Student: How does an antibody grip a site crowded with arginines and lysines, whose long, flexible side chains pair greasy stems with charged tips? The target is a WGR domain-containing protein from Motiliproteus, possibly just one domain of it.

Target: MLYRWRKNQQYFVAHLSQDLFGDWILTRSWGDSEKERSQCRHEVMPSHADALKRLAELRRRQQRKGFIEVNPLCG

Starting Fv: VH: QVQLQESGPGLVKPSETLSLTCTVSGSSFSNDDWHWVRQPPGKGLEGLGVIYYDGRTYYNSALMSRVTISKDNSKSQVSLKMSSLTAADTAVYYCARDTPAQGMSVWGQGTTVTVSS VL: DIQMTQSPSSLSASLGDRVTISCSASQGISYALNWYQQKPDGTVKLLIYYYSLLASGVPSRFSGSGSGTDYTLTISSLQPEDIATYYCQQDYGYVPTFGGGTKLEIK

Backbone model:
Amino acid sequence: MLYRWRKNQQYFVAHLSQDLFGDWILTRSWGDSEKERSQCRHEVMPSHADALKRLAELRRRQQRKGFIEVNPLCG
Amino acid sequence: QVQLQESGPGLVKPSETLSLTCTVSGSSFSNDDWHWVRQPPGKGLEGLGVIYYDGRTYYNSALMSRVTISKDNSKSQVSLKMSSLTAADTAVYYCARDTPAQGMSVWGQGTTVTVSS
Amino acid sequence: DIQMTQSPSSLSASLGDRVTISCSASQGISYALNWYQQKPDGTVKLLIYYYSLLASGVPSRFSGSGSGTDYTLTISSLQPEDIATYYCQQDYGYVPTFGGGTKLEIK
């Protein structure tokens, strides 16, 4: 599952995936598209259900911070 | 590697205006949100307000008439102004970095402000 | 503003004890709760974000739980370096607010 947000030149990405050991990994990446430096963090989630709750919280938090969720198919 | 350093006067008189500055190094300052938090002697942490990357500000409702937070991206500085000081405003004042991913993950050392005649 | 109520205000425990600290919000905060540790020298660090996720470098003896308005910080086996004051903080509203703190001492 992949979610993308933008706020002017800033971006935030959340990617939920399952690794080779079956662990649920939430990867968050954020930065400014006009700057070359970005931040990336990986979280091992306790379960798929907890990962989905975390994603719902991230979507609310990013909206509060002024980020707009973007469709990955929009060009 | 991100470092925050608060600075300002240590002693201020009642009714005057407090001005504090937080200087930030080692980060992309303009992309983050910045908090001011204080702690009166022997008491808990009290959030004063936050300035978002785009300049939007939100303040503690009990203090919002007296508090102004601003920033200068070119100097990597966040400022706090608080008017109409009383002895109750004596505290250690901290700035803190808020990132899109976590809470207040980096804090300054704090600066002590005493309000006394 | 969302009011955070923390209990107990102080706690004395022995090394190796399991310690539990409670935090209650005046409204639902949808798991948007952080925990901070303030050492006696005044240094503050983030322990837990999003109610249960450990910040970088935080020992696994720290854990968080809860839902709705009620949240808990647990230290599974108290160590000497855990002498500190612990604060919960809601990250749900535009203005973050803190609990009153819990001072933890080793007897």

Tutor: The structures and binding effects we discuss are all predicted, not measured. Numbering is sequential along each chain. Binder residues carry VH or VL, and the rest are the target's. Each trial modifies the best design so far, the template.

Student: Trial 1 is VH R56->F/VL Y50->K. The arginine grazes target R64, K65 and G66, while the tyrosine lies against R54 and E57 and hydrogen-bonds to the R54 backbone. What happens?

Tutor: The pair is expected to hurt. The model cannot place it reliably, so new contacts are unknown. Trading a packed ring for a positive charge near R54 may be costly, but neither substitution is isolated.

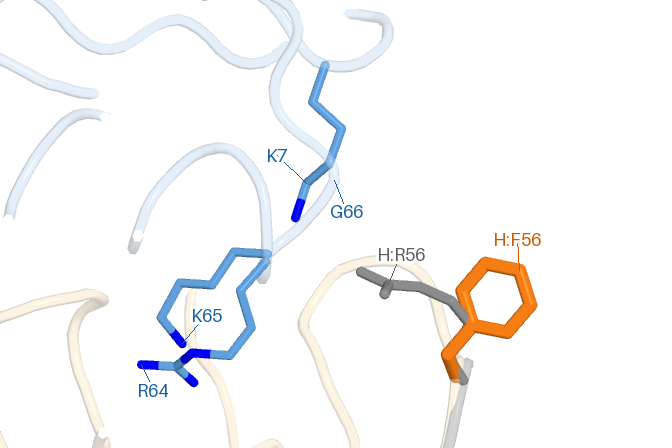
VH R56->F, overlaid on the template's pose near target K7, R64, K65 and G66, with the old side chain gray, the new orange and target residues blue. Dashes in these pictures mark polar contacts in a single prediction; the discussion ignores those that don't recur across predictions.

Student: And VH P100->I/VH Q102->D, in CDR-H3? Both original residues make backbone hydrogen bonds with R61, and the proline rests on F12.

Tutor: By the model, this design is more likely to bind, and it becomes the template. Both bonds persist. Isoleucine reaches Q62 and F67 as well as F12, and aspartate forms salt bridges with R28 and R41. Fuller nonpolar packing, charge pairing or both could be responsible.

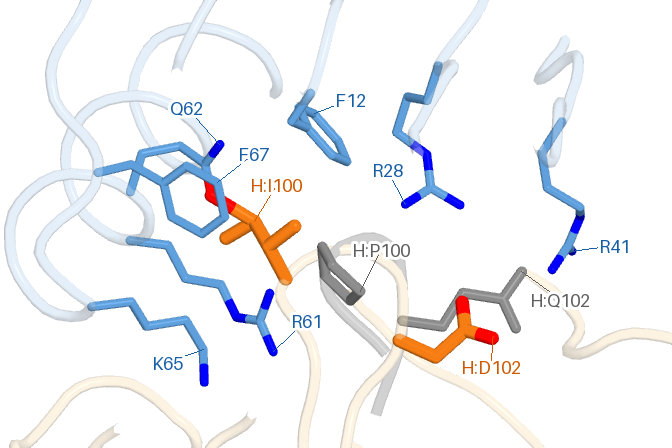
VH P100->I/VH Q102->D with target F12, R28, R41, R61, Q62 and F67.

Student: What about VH A101->G? The alanine touches W30 and makes a backbone hydrogen bond with R28.

Tutor: It is expected to hurt, so alanine stays. No dependable pose emerges. Glycine removes a methyl group and loosens the backbone, which this version of the loop may tolerate poorly.

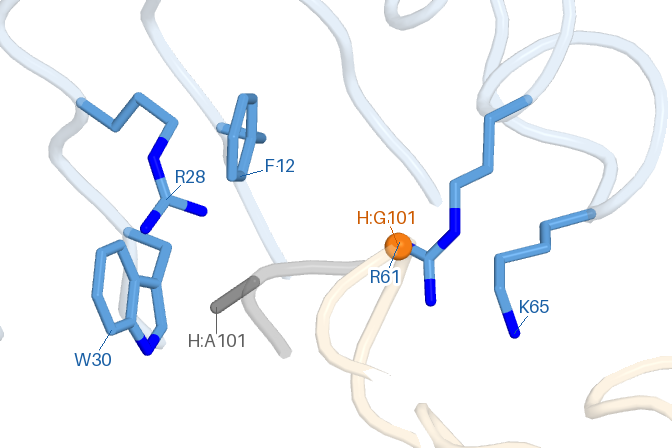
VH A101->G, overlaid on the template's pose near target F12, R28, W30, R61 and K65.

Student: Trial 4 is VH T99->D, where threonine has a backbone hydrogen bond with R61.

Tutor: This is expected to help greatly and is carried forward. The bond remains, and both VH D99 and VH D98 gain backbone bonds with K65. VL D91 gains one with R60 but comes near the like-charged E57, and VH I100 loses Q62. The new aspartate forms no salt bridge, so it may act through loop shape or general attraction to this positive surface.

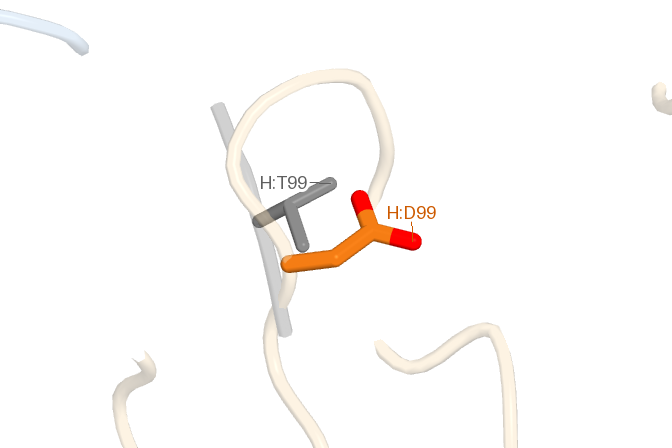
VH T99->D, with no target residue close enough to be drawn.

Student: How does VH A101->G fare on this template? Alanine still contacts R28 and W30.

Tutor: The model makes binding much less likely and finds no trustworthy pose. The added aspartate apparently does not prepare the loop for glycine.

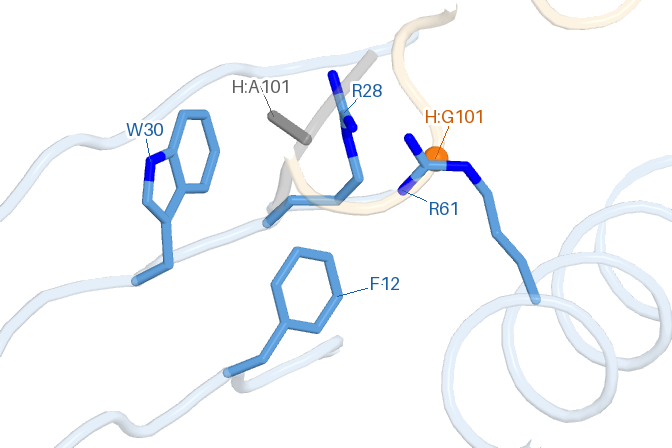
VH A101->G, overlaid on the template's pose near target F12, R28, W30 and R61.

Student: Then VH G103->Y, replacing a glycine that only brushes R61?

Tutor: Predicted binding is about the same, and the template stands. Tyrosine hydrogen-bonds to R54 and leans on R61, while VH Y53 gains a bond to the G66 backbone. However, VH D102 loses its R28 salt bridge and R61 bond, and VH D99 its K65 bond. Gains and losses may cancel.

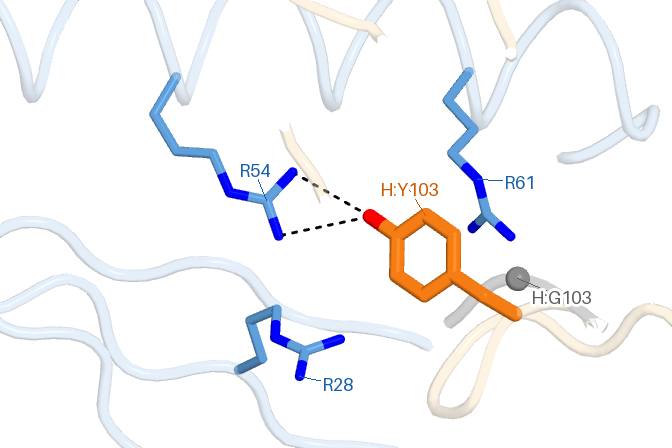
VH G103->Y with target R28, R54 and R61.

Student: Trial 7 is VH A101->G/VL Y92->R. Alanine meets R28 and W30, and the tyrosine lies against R60, with a backbone hydrogen bond to it.

Tutor: These are expected to hurt badly, and the pose is uncertain. Arginine could repel R60, but the glycine alone already carries a large penalty here, so we cannot assign arginine a share.

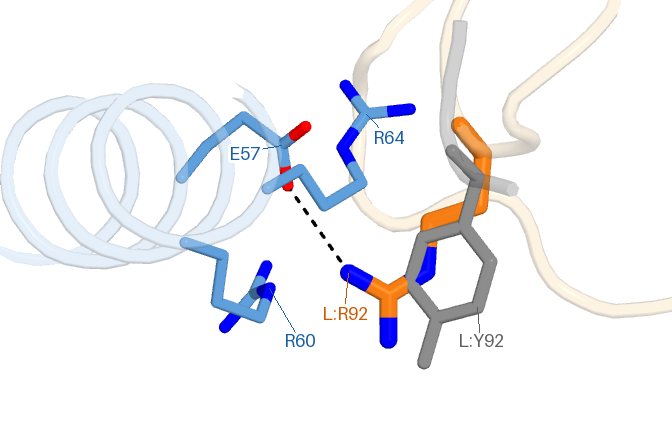
VL Y92->R with target E57, R60 and R64.

Student: What of VH A101->G/VH G103->Y? The outgoing alanine contacts R28 and W30, and the outgoing glycine skims R61.

Tutor: Together they are expected to help, and both enter the template. VH G101 keeps the R28 bond but leaves W30. VH Y103 engages R54 and R61, with the same losses at VH D99 and VH D102 as before. VH I100 adds packing against Q62 and K65, and VH Y53 against K65. Separately, one substitution is harmful and the other neutral, so the benefit belongs to the combination. Perhaps glycine lets the loop settle around the ring, while the ring steadies the looser loop.

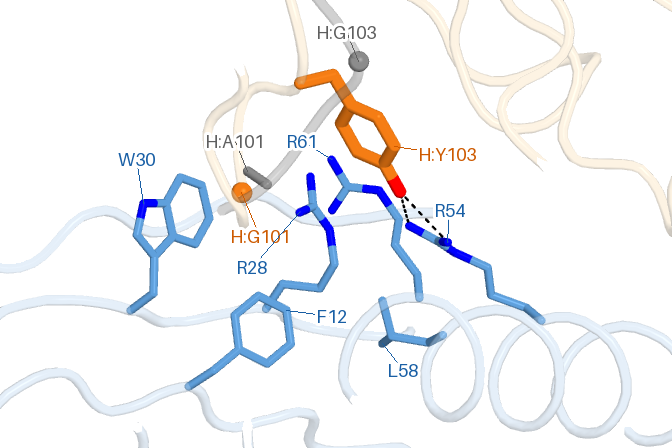
VH A101->G/VH G103->Y with target F12, R28, W30, R54, L58 and R61.

Student: Next is VL D91->Y, in CDR-L3. This aspartate sits near E57, forms salt bridges with R61 and R64, and has a backbone bond with R64.

Tutor: Binding becomes far less likely, by the model, which offers no reliable pose. A bulky neutral ring probably cannot replace a small carboxylate between two arginines, even if it relieves repulsion from E57.

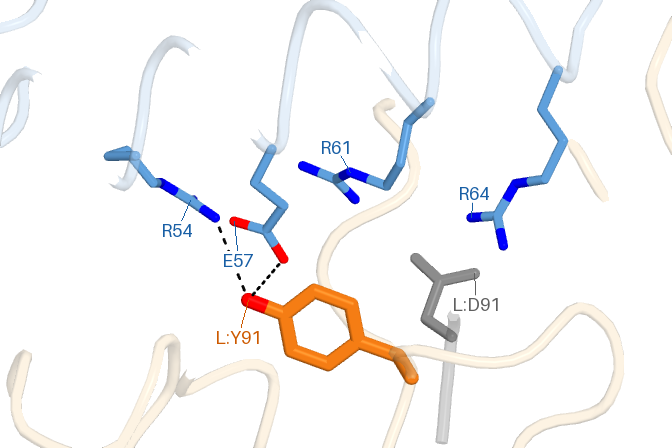
VL D91->Y with target R54, E57, R61 and R64.

Student: And VH Y103->Q/VL Y50->Q? Both tyrosines hydrogen-bond with R54. The first rests on R61, the second on R54 and E57.

Tutor: That pair is expected to hurt greatly. VH Q103 hydrogen-bonds to R61, but VL Q50 makes only glancing contact. VL Y51 and VL S52 find new partners, while packing against W30, E43 and M45 diminishes. Glutamine seems to lack the broad surface these rings offer to long side chains, though their separate contributions are unresolved.

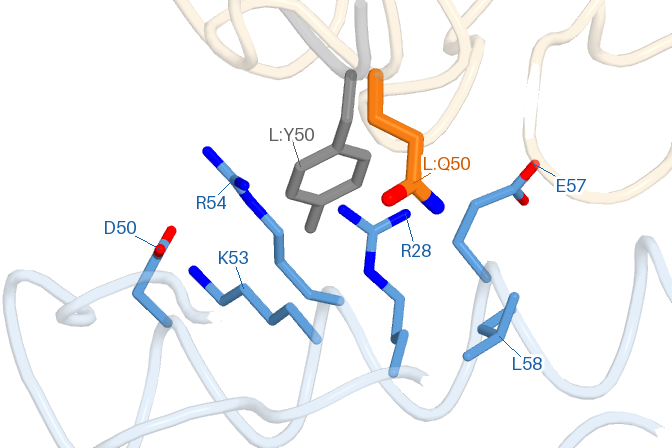
VL Y50->Q with target R28, D50, K53, R54, E57 and L58.

Student: Trial 11 is VL S56->L, at a serine that hardly reaches R41.

Tutor: No real change is predicted, so serine stays. Leucine also just grazes R41, suggesting that this position is too peripheral for extra bulk to matter.

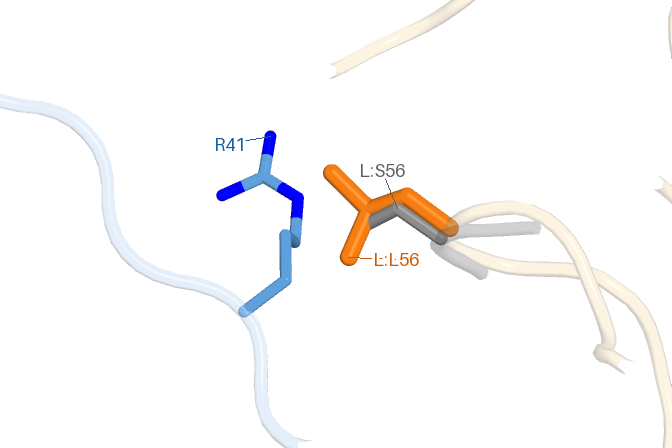
VL S56->L with target R41.

Student: What about VH D33->G/VL G93->F? The aspartate forms a salt bridge with K65, and the glycine a backbone bond with R64.

Tutor: The model rates this less likely to bind. VH G33 has no stable contact, and VL F93 merely brushes R64. VH D98 loses its R61 salt bridge, VH D99 its R61 bond and VH I100 its F12 packing, despite new contacts with Q10 and K65. Either substitution might unsettle CDR-H3.

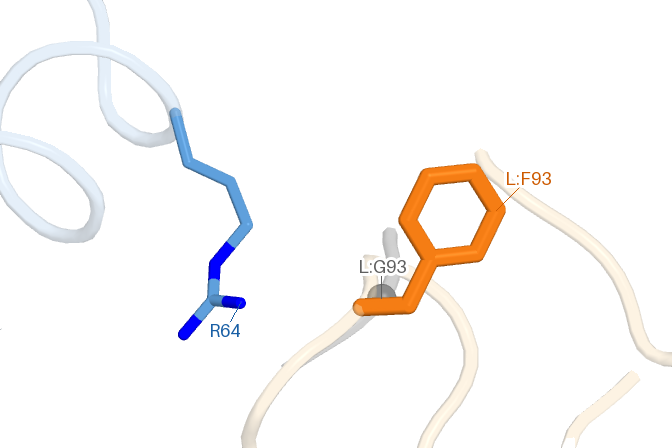
VL G93->F with target R64.

Student: Then VH D102->N/VL S30->A? The aspartate lies against W30 and pairs with R41, while the serine lightly touches E57 and R60.

Tutor: Expected binding holds level, and the template is kept. Asparagine hydrogen-bonds to Q39 instead, alanine remains marginal, and VL A32 loses its E57 contact. The R41 salt bridge therefore looks replaceable in this setting.

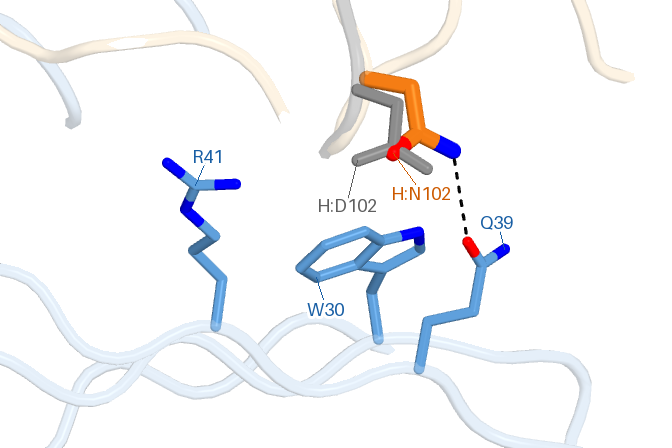
VH D102->N with target W30, Q39 and R41.

Student: Trial 14 is VH Y103->W/VL D91->W. The tyrosine contacts R54 and R61, and the aspartate bridges R61 and R64.

Tutor: It is expected to hurt severely, with no credible pose to inspect. As in trial 9, a ring replaces the bridging carboxylate, which may be explanation enough. Whether VH position 103 accepts tryptophan remains open.

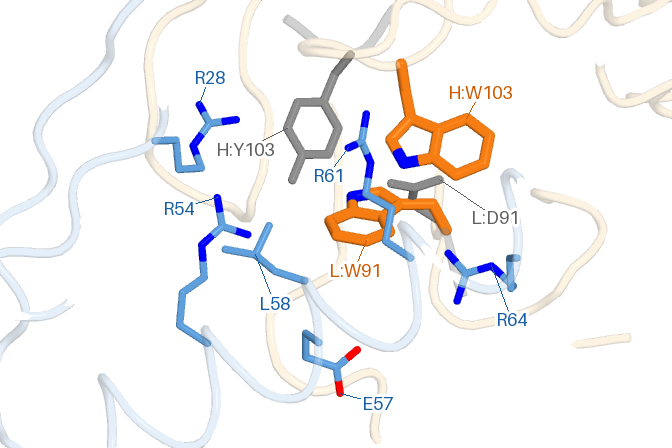
VH Y103->W/VL D91->W with target R28, R54, E57, L58, R61 and R64.

Student: And VH I100->P/VH G101->A, restoring the starting residues? Isoleucine touches F12, W30, Q62, K65 and F67 and has a backbone bond with R61. Glycine has one with R28.

Tutor: Reverting makes binding less likely, by the model. Proline retains F12, F67 and the R61 bond and adds an R28 bond, but gives up the other packing. Alanine regains W30 as VH D102 loses it. Proline's shorter reach or a stiffer loop could account for the decline.

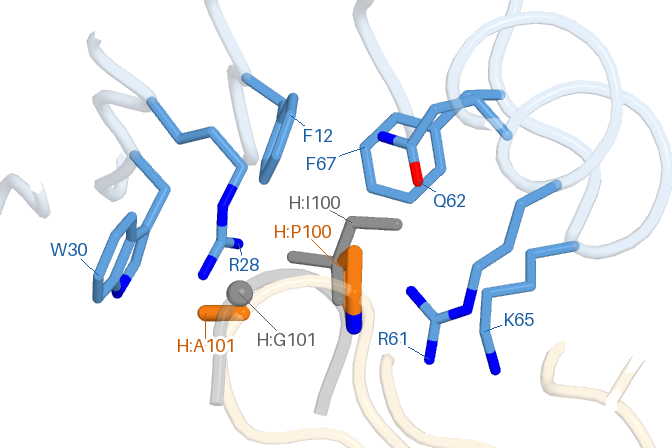
VH I100->P/VH G101->A with target F12, R28, W30, R61, Q62, K65 and F67.

Student: Which design comes out best, and what does this target want?

Tutor: The template from trial 8, predicted to be far more likely to bind than the start, with a confidently modelled interface. It carries VH T99->D/VH P100->I/VH A101->G/VH Q102->D/VH G103->Y, and VL is unchanged.

Final Fv: VH: QVQLQESGPGLVKPSETLSLTCTVSGSSFSNDDWHWVRQPPGKGLEGLGVIYYDGRTYYNSALMSRVTISKDNSKSQVSLKMSSLTAADTAVYYCARDDIGDYMSVWGQGTTVTVSS VL: DIQMTQSPSSLSASLGDRVTISCSASQGISYALNWYQQKPDGTVKLLIYYYSLLASGVPSRFSGSGSGTDYTLTISSLQPEDIATYYCQQDYGYVPTFGGGTKLEIK

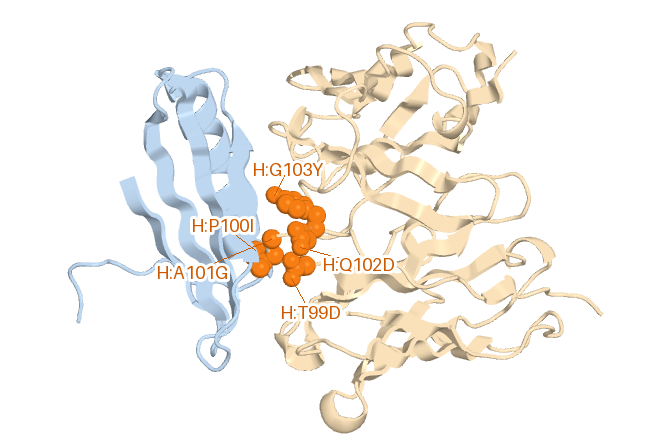
The whole final complex, with the target pale blue, the binder pale orange and side chains that differ from the start as orange spheres.

Tutor: The predictions favor carboxylates facing target R61, R64 and K65, supplied by VL D91, VH D33 and VH D98, with VH D99 helping even without a salt bridge. They also favor branched, nonpolar VH I100 against F12, W30 and F67, and the rings of VL Y50 and VH Y103 along R54, E57 and R61, though that evidence comes largely from paired substitutions. VH position 102 tolerates a neutral amide, and VL positions 30 and 56 appear permissive.

They disfavor rings in place of VL D91, exchanging both tyrosines for glutamine, and giving up VH D33 and VL G93 together. Glycine at VH position 101 is favored only alongside VH Y103, so those two positions are best judged together.